Edits to an antibody Fv against an (S)-ureidoglycine aminohydrolase cupin domain-containing protein

The target is an (S)-ureidoglycine aminohydrolase cupin domain-containing protein: MKVQKLAQPASIKSLEDWGSVAGVPGTDAIQLSGLQTVIPGKEDIDSGIFACTAGSYRRGVKQAEIMHFLEGIGSFTPDGEATLTFKPGDTFFFAANTQGTWVMDTPMRKLYVIFDATAES

The starting Fv, with its heavy and light chains each numbered sequentially, is the first template: VH: QVQLVQSGAEVKKPGSSVKVSCKASGGTVIFYTISWVRQAPGQGLEYLGYIKMNTLKTNYNEKFKGRVTITADKSTSTAYMELSSLRSEDTAVYYCARKNENRHVPDGGLDVWGQGTMVTVSS VL: DVVMTQSPLSLPVTLGQPASISCRSSQSLLDIYGDNYLNWFQQRPGQSPRRLIYKASNRASGVPDRFSGSGSGTDFTLKISRVEAEDVGVYYCMQTLQVPYTFGQGTKLEIK

Nothing here is measured; all structures and effects on binding are computed predictions.

1. With heavy Thr28Asp, binding is expected to stay level with the template. In CDR-H1, threonine hydrogen-bonds to target Glu16 and rests against target Gln36. Aspartate gives up both contacts and brings a like charge near Glu16, though new contacts from heavy Arg103 and light Tyr33 may compensate. The edit is not kept.

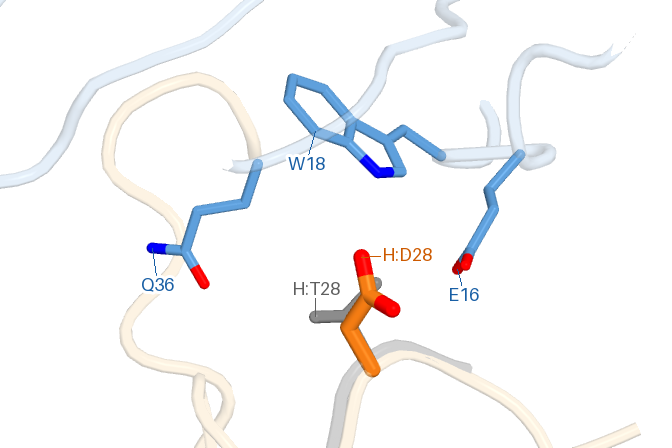
Heavy Thr28Asp is shown near target Glu16, Trp18 and Gln36, with the old side chain gray, the new one orange and target residues blue. These views use one predicted model apiece and draw its polar contacts as dashes; only those that persist from model to model count as bonds in the text.

2. For heavy Thr28Ser/Ile30Val/Arg103Pro, the prediction is that binding holds. Serine keeps the bond to target Glu16, valine reaches target Gln36, and proline in CDR-H3 meets target Asp46 and Val61 as well as Ile114. Heavy His104 loses its hydrogen bonds to target Arg59 and Lys110 but gains nonpolar contacts, so gains and losses may cancel. The template is unchanged.

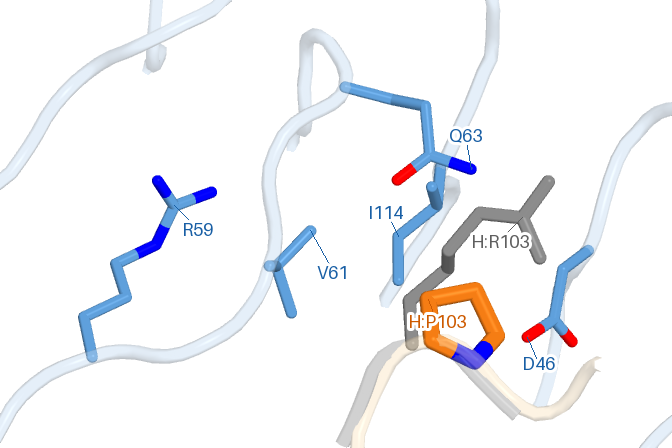
Heavy Arg103Pro is shown among target Asp46, Val61 and Ile114.

3. The heavy Asn102Trp mutant has greatly diminished predicted binding. This CDR-H3 asparagine lies against target Trp18. The much larger indole may not fit there, but the variant cannot be placed reliably on the target, so the cause is uncertain. Asparagine stays.

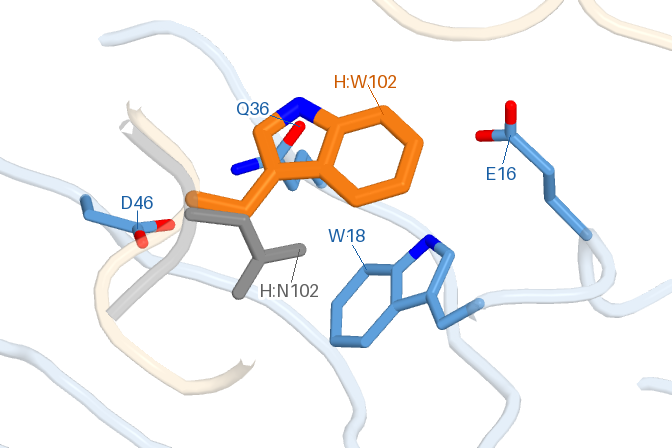
Heavy Asn102Trp is shown with target Glu16, Trp18, Gln36 and Asp46.

4. Once heavy Ile30Ala/His104Asp and light Asp31Asn are introduced, binding is expected to fall sharply. Heavy Ile30 has no stable contact, and light Asp31 only grazes target Lys62. Heavy His104, however, sits among target Trp18, Phe50 and Tyr112 and hydrogen-bonds to target Arg59 and Lys110. A small, charged aspartate plausibly suits that aromatic pocket poorly, but with three edits and no dependable model of the complex, this is an inference. None is kept.

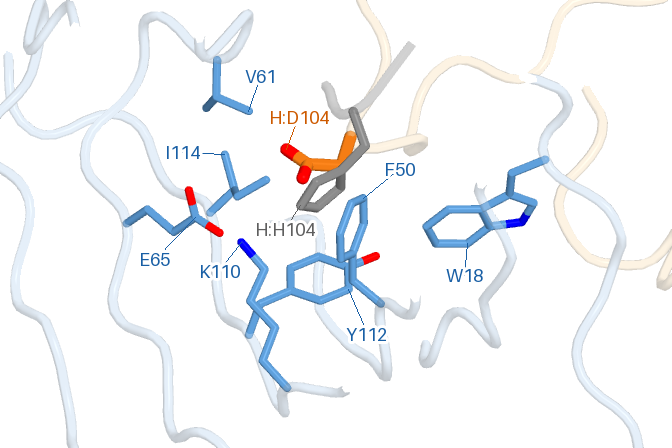
Heavy His104Asp is shown with target Trp18, Phe50, Glu65, Lys110 and Tyr112.

5. For heavy Thr28Lys/Arg103His/Pro106Met, predicted binding improves. Arg103 touches only target Ile114, whereas histidine also hydrogen-bonds to target Asp46 and Gln63, perhaps helped by a compact ring that can both donate and accept. Lys28 trades the bond to target Glu16 for one to the backbone of target Gln36, and Met106 meets target Val21 more lightly than proline does. His103 is a plausible contributor, though no edit is isolated. All three enter the template.

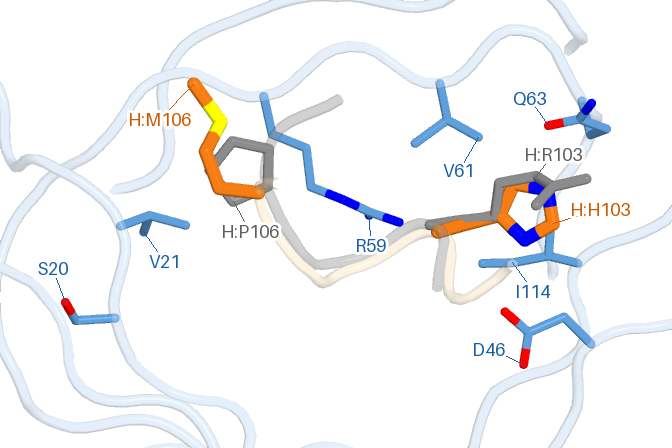
Heavy Arg103His and Pro106Met are shown with target Val21, Asp46, Gln63 and Ile114.

6. In the heavy Val29Ser mutant, modelled binding is enhanced. Valine makes no lasting target contact, while the serine hydroxyl hydrogen-bonds to target Gln36. The rest of CDR-H1 adjusts: heavy Phe31 leaves target Val38 for Ile45 and Asp46, and heavy Lys28 loses its bond to target Gln36. Both the new bond and the repacking may help. Ser29 is carried forward.

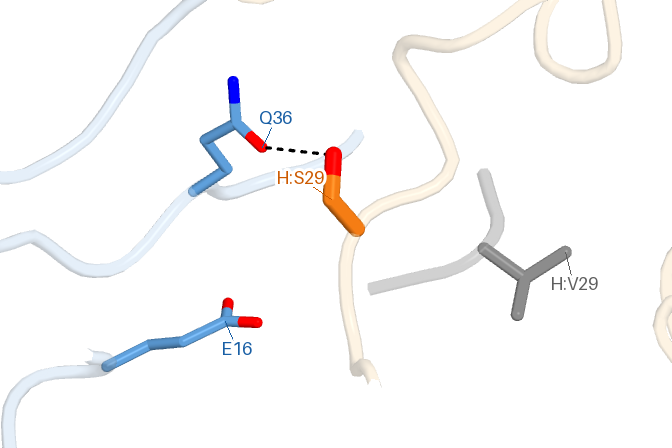
Heavy Val29Ser is shown near target Glu16 and Gln36, with the old binder laid onto the new pose.

7. With heavy Met106Pro, binding is expected to match the template. Both side chains lie against target Val21 in this comparison, which suggests that methionine contributes little to the gain in trial 5. The template keeps Met106.

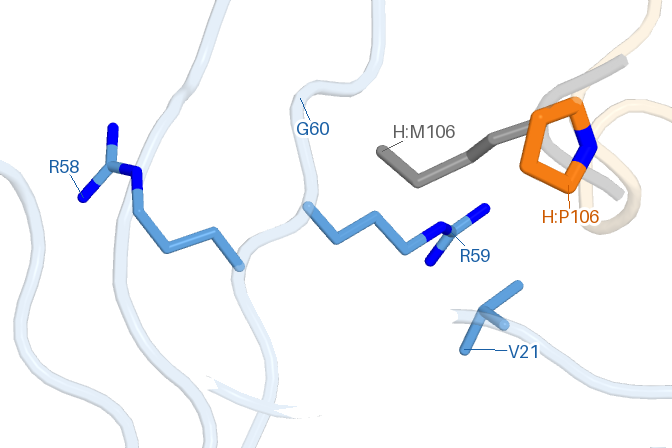
Heavy Met106Pro is shown beside target Val21, Arg58, Arg59 and Gly60.

8. The computed consequence of light Tyr33Phe is that binding improves. In CDR-L1, tyrosine contacts target Gly60, Lys62 and Gln99 and hydrogen-bonds to target Asn97. Phenylalanine loses that bond but touches all four, plus target Val61 and Thr98, while light Asp31 and Ile32 close against target Lys62. Without its hydroxyl, the ring apparently seats more fully. This variant becomes the template.

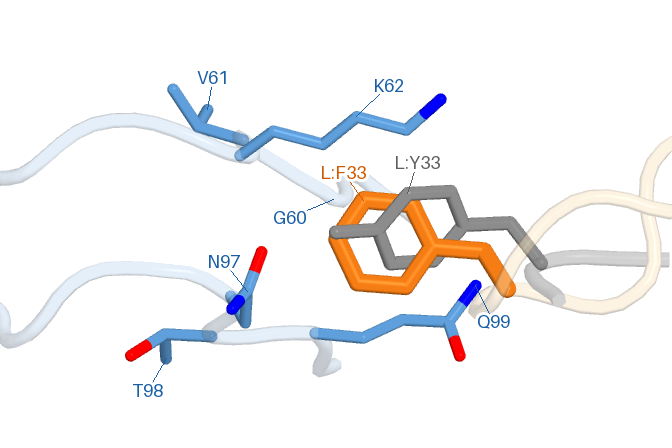
Light Tyr33Phe is shown with target Gly60 to Lys62 and Asn97 to Gln99.

9. The heavy Thr55Ile mutant preserves predicted binding. Either residue at this CDR-H2 position rests against target Glu43 and Asp44, so the contact seems not to need the threonine hydroxyl. The edit is not adopted.

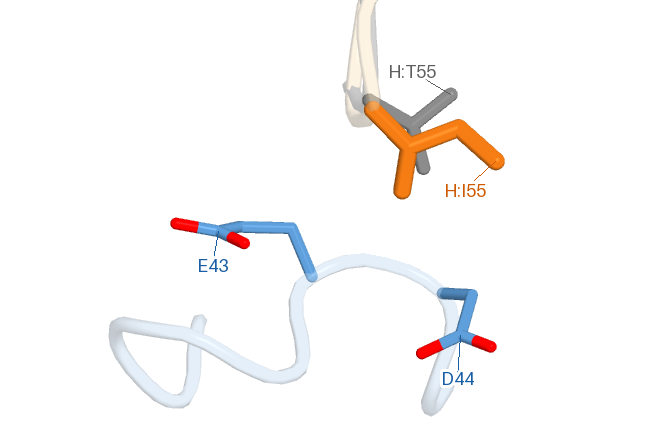
Heavy Thr55Ile is shown next to target Glu43 and Asp44.

10. When heavy His103Arg and light Phe33Tyr/Tyr37Leu are combined, binding is expected to drop steeply. Arginine still hydrogen-bonds to target Gln63 and finds other partners, but loses the bond to target Asp46. Leu37 gives up a faint contact with target Lys62, and light Asp31 loses its salt bridge to that lysine. Tyr33 adds hydrogen bonds, yet trial 8 favors phenylalanine: extra hydrogen bonds need not make a better interface. The template stands.

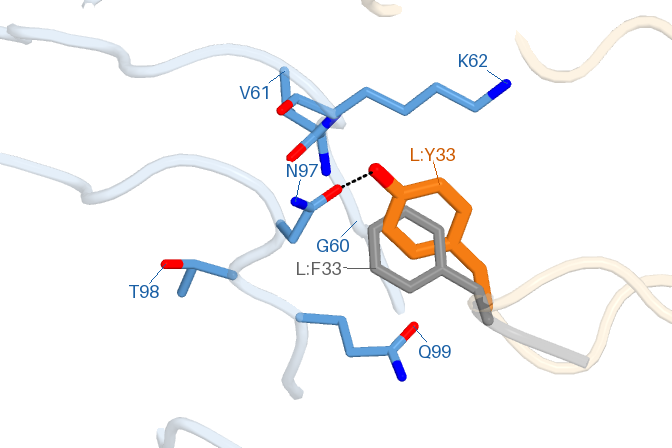
Light Phe33Tyr is shown with target Val61, Lys62, Asn97 and Gln99.

11. For heavy Lys28Thr/Thr55Ile/Met106Pro, modelled binding holds. Thr28 turns a glancing contact with target Glu16 into a hydrogen bond, and Ile55 stays against target Glu43 and Asp44. Pro106 meets target Val21, which methionine no longer steadily touches. These contacts appear to matter little, and the edits are set aside.

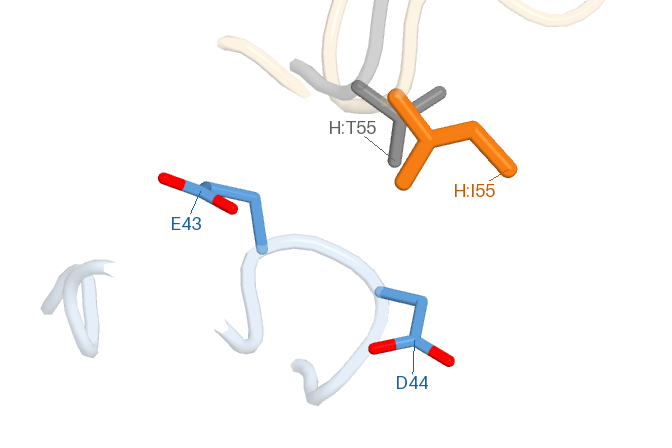
Heavy Thr55Ile is shown alongside target Glu43 and Asp44.

12. In the mutant with heavy His103Pro and light Phe33Tyr/Gln98Glu, predicted binding is greatly diminished. Proline keeps the contact with target Ile114 but cannot replace the hydrogen bonds to target Asp46 and Gln63, and heavy His104 parts from target Arg59. Tyr33 loses target Val61 and Thr98, while light position 98 has no stable contact in either form. Proline may be tolerated in trial 2 because there it replaces an arginine that lacks those bonds. No edit is kept.

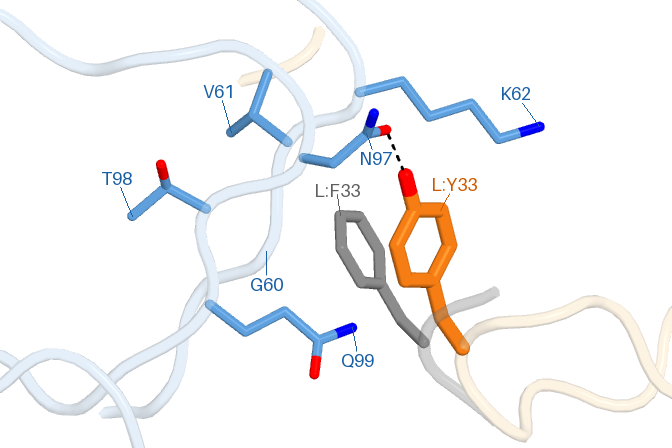
Light Phe33Tyr is shown near target Val61, Lys62, Asn97 and Thr98.

13. With heavy His104Ile alone, binding is expected to decrease greatly. Isoleucine still contacts target Trp18, Phe50 and Tyr112, but loses both packing and hydrogen bonds with target Arg59 and Lys110. Nonpolar bulk therefore seems insufficient. Since trial 2 loses the same hydrogen bonds at no net cost, the flat shape of the ring probably matters too. Histidine stays.

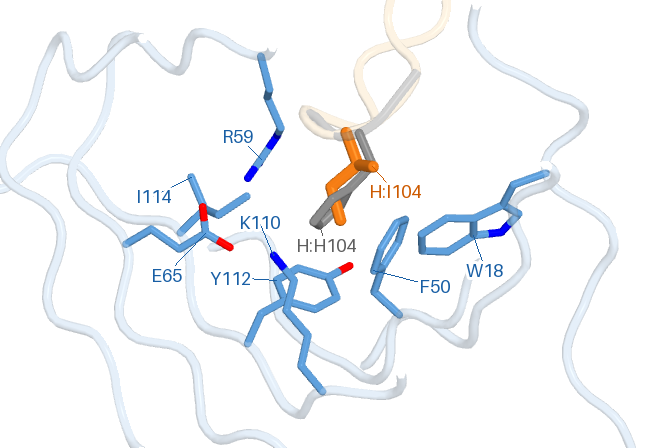
Heavy His104Ile is shown among target Trp18, Phe50, Arg59, Lys110 and Tyr112.

14. For heavy Thr55Ile/His103Pro with light Phe33Tyr, computed binding worsens severely. Proline again lacks the bonds to target Asp46 and Gln63, Tyr33 covers less of the target, and light Asp31 and Ile32 loosen from target Lys62. Ile55 loses target Glu43 but is neutral alone in trial 9, which points to the two edits shared with trial 12. The template is retained.

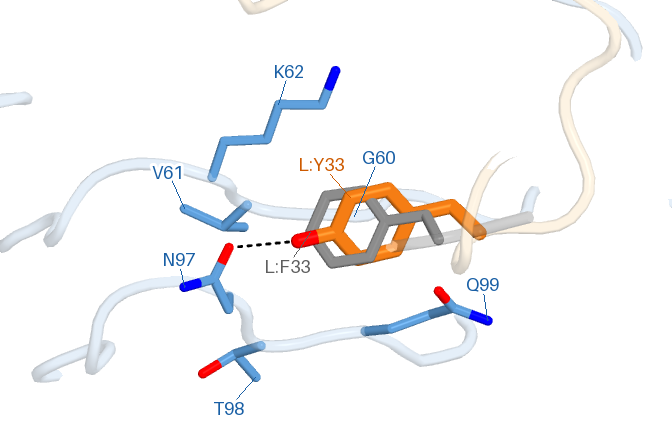
Light Phe33Tyr is shown beside target Gly60, Lys62, Asn97 and Gln99.

15. In the heavy Ile30Arg mutant, predicted binding is preserved. Arginine keeps the contact that isoleucine makes with target Val38 and adds hydrogen bonds to the backbone of target Thr37 and Glu43. The cost of ordering and desolvating a long, charged side chain may offset them. Isoleucine remains.

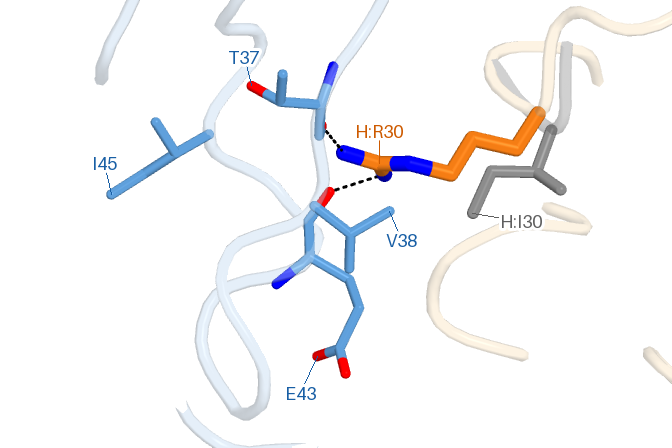
Heavy Ile30Arg is shown with target Thr37, Val38, Glu43 and Ile45.

16. Once heavy Met106Tyr is made, binding is expected to stay level with the template. Neither side chain engages the target steadily, consistent with a tolerant position at the edge of the interface. The edit is not kept.

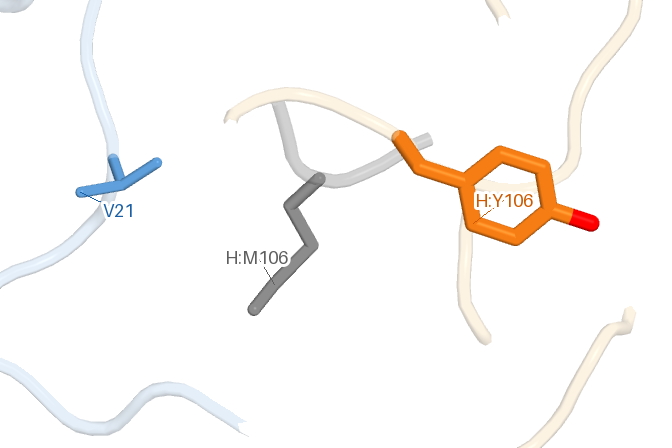
Heavy Met106Tyr is shown with target Val21.

The best design is the template from trial 8, carrying heavy Thr28Lys/Val29Ser/Arg103His/Pro106Met and light Tyr33Phe. Its interface is modelled with confidence, and it is predicted to bind far better than the starting Fv.

Its sequence is: VH: QVQLVQSGAEVKKPGSSVKVSCKASGGKSIFYTISWVRQAPGQGLEYLGYIKMNTLKTNYNEKFKGRVTITADKSTSTAYMELSSLRSEDTAVYYCARKNENHHVMDGGLDVWGQGTMVTVSS VL: DVVMTQSPLSLPVTLGQPASISCRSSQSLLDIFGDNYLNWFQQRPGQSPRRLIYKASNRASGVPDRFSGSGSGTDFTLKISRVEAEDVGVYYCMQTLQVPYTFGQGTKLEIK

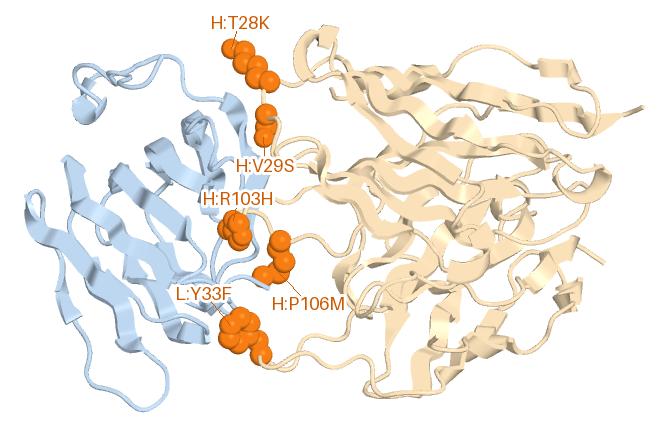
The whole final complex is shown with the target pale blue, the binder pale orange and the side chains that differ from the start as orange spheres.

Against this target, the predictions favor two adjacent histidines in CDR-H3. Heavy His103 hydrogen-bonds to target Asp46 and Gln63, and heavy His104 fills the pocket of target Trp18, Phe50 and Tyr112 while reaching Arg59 and Lys110. They also favor an aromatic ring without a hydroxyl at light 33, lying across target residues 60 to 62 and 97 to 99, with light Asp31 nearby to pair with target Lys62. In CDR-H1, a small hydrogen-bonding residue at heavy 29 suits target Gln36, and heavy Phe31 supplies packing.

The predictions argue against tryptophan at heavy 102, an aliphatic or probably an acidic residue at heavy 104, and replacing heavy His103 while restoring light Tyr33. Heavy positions 28, 30, 55 and 106 accept varied side chains, but added contacts there bring no evident gain in predicted binding.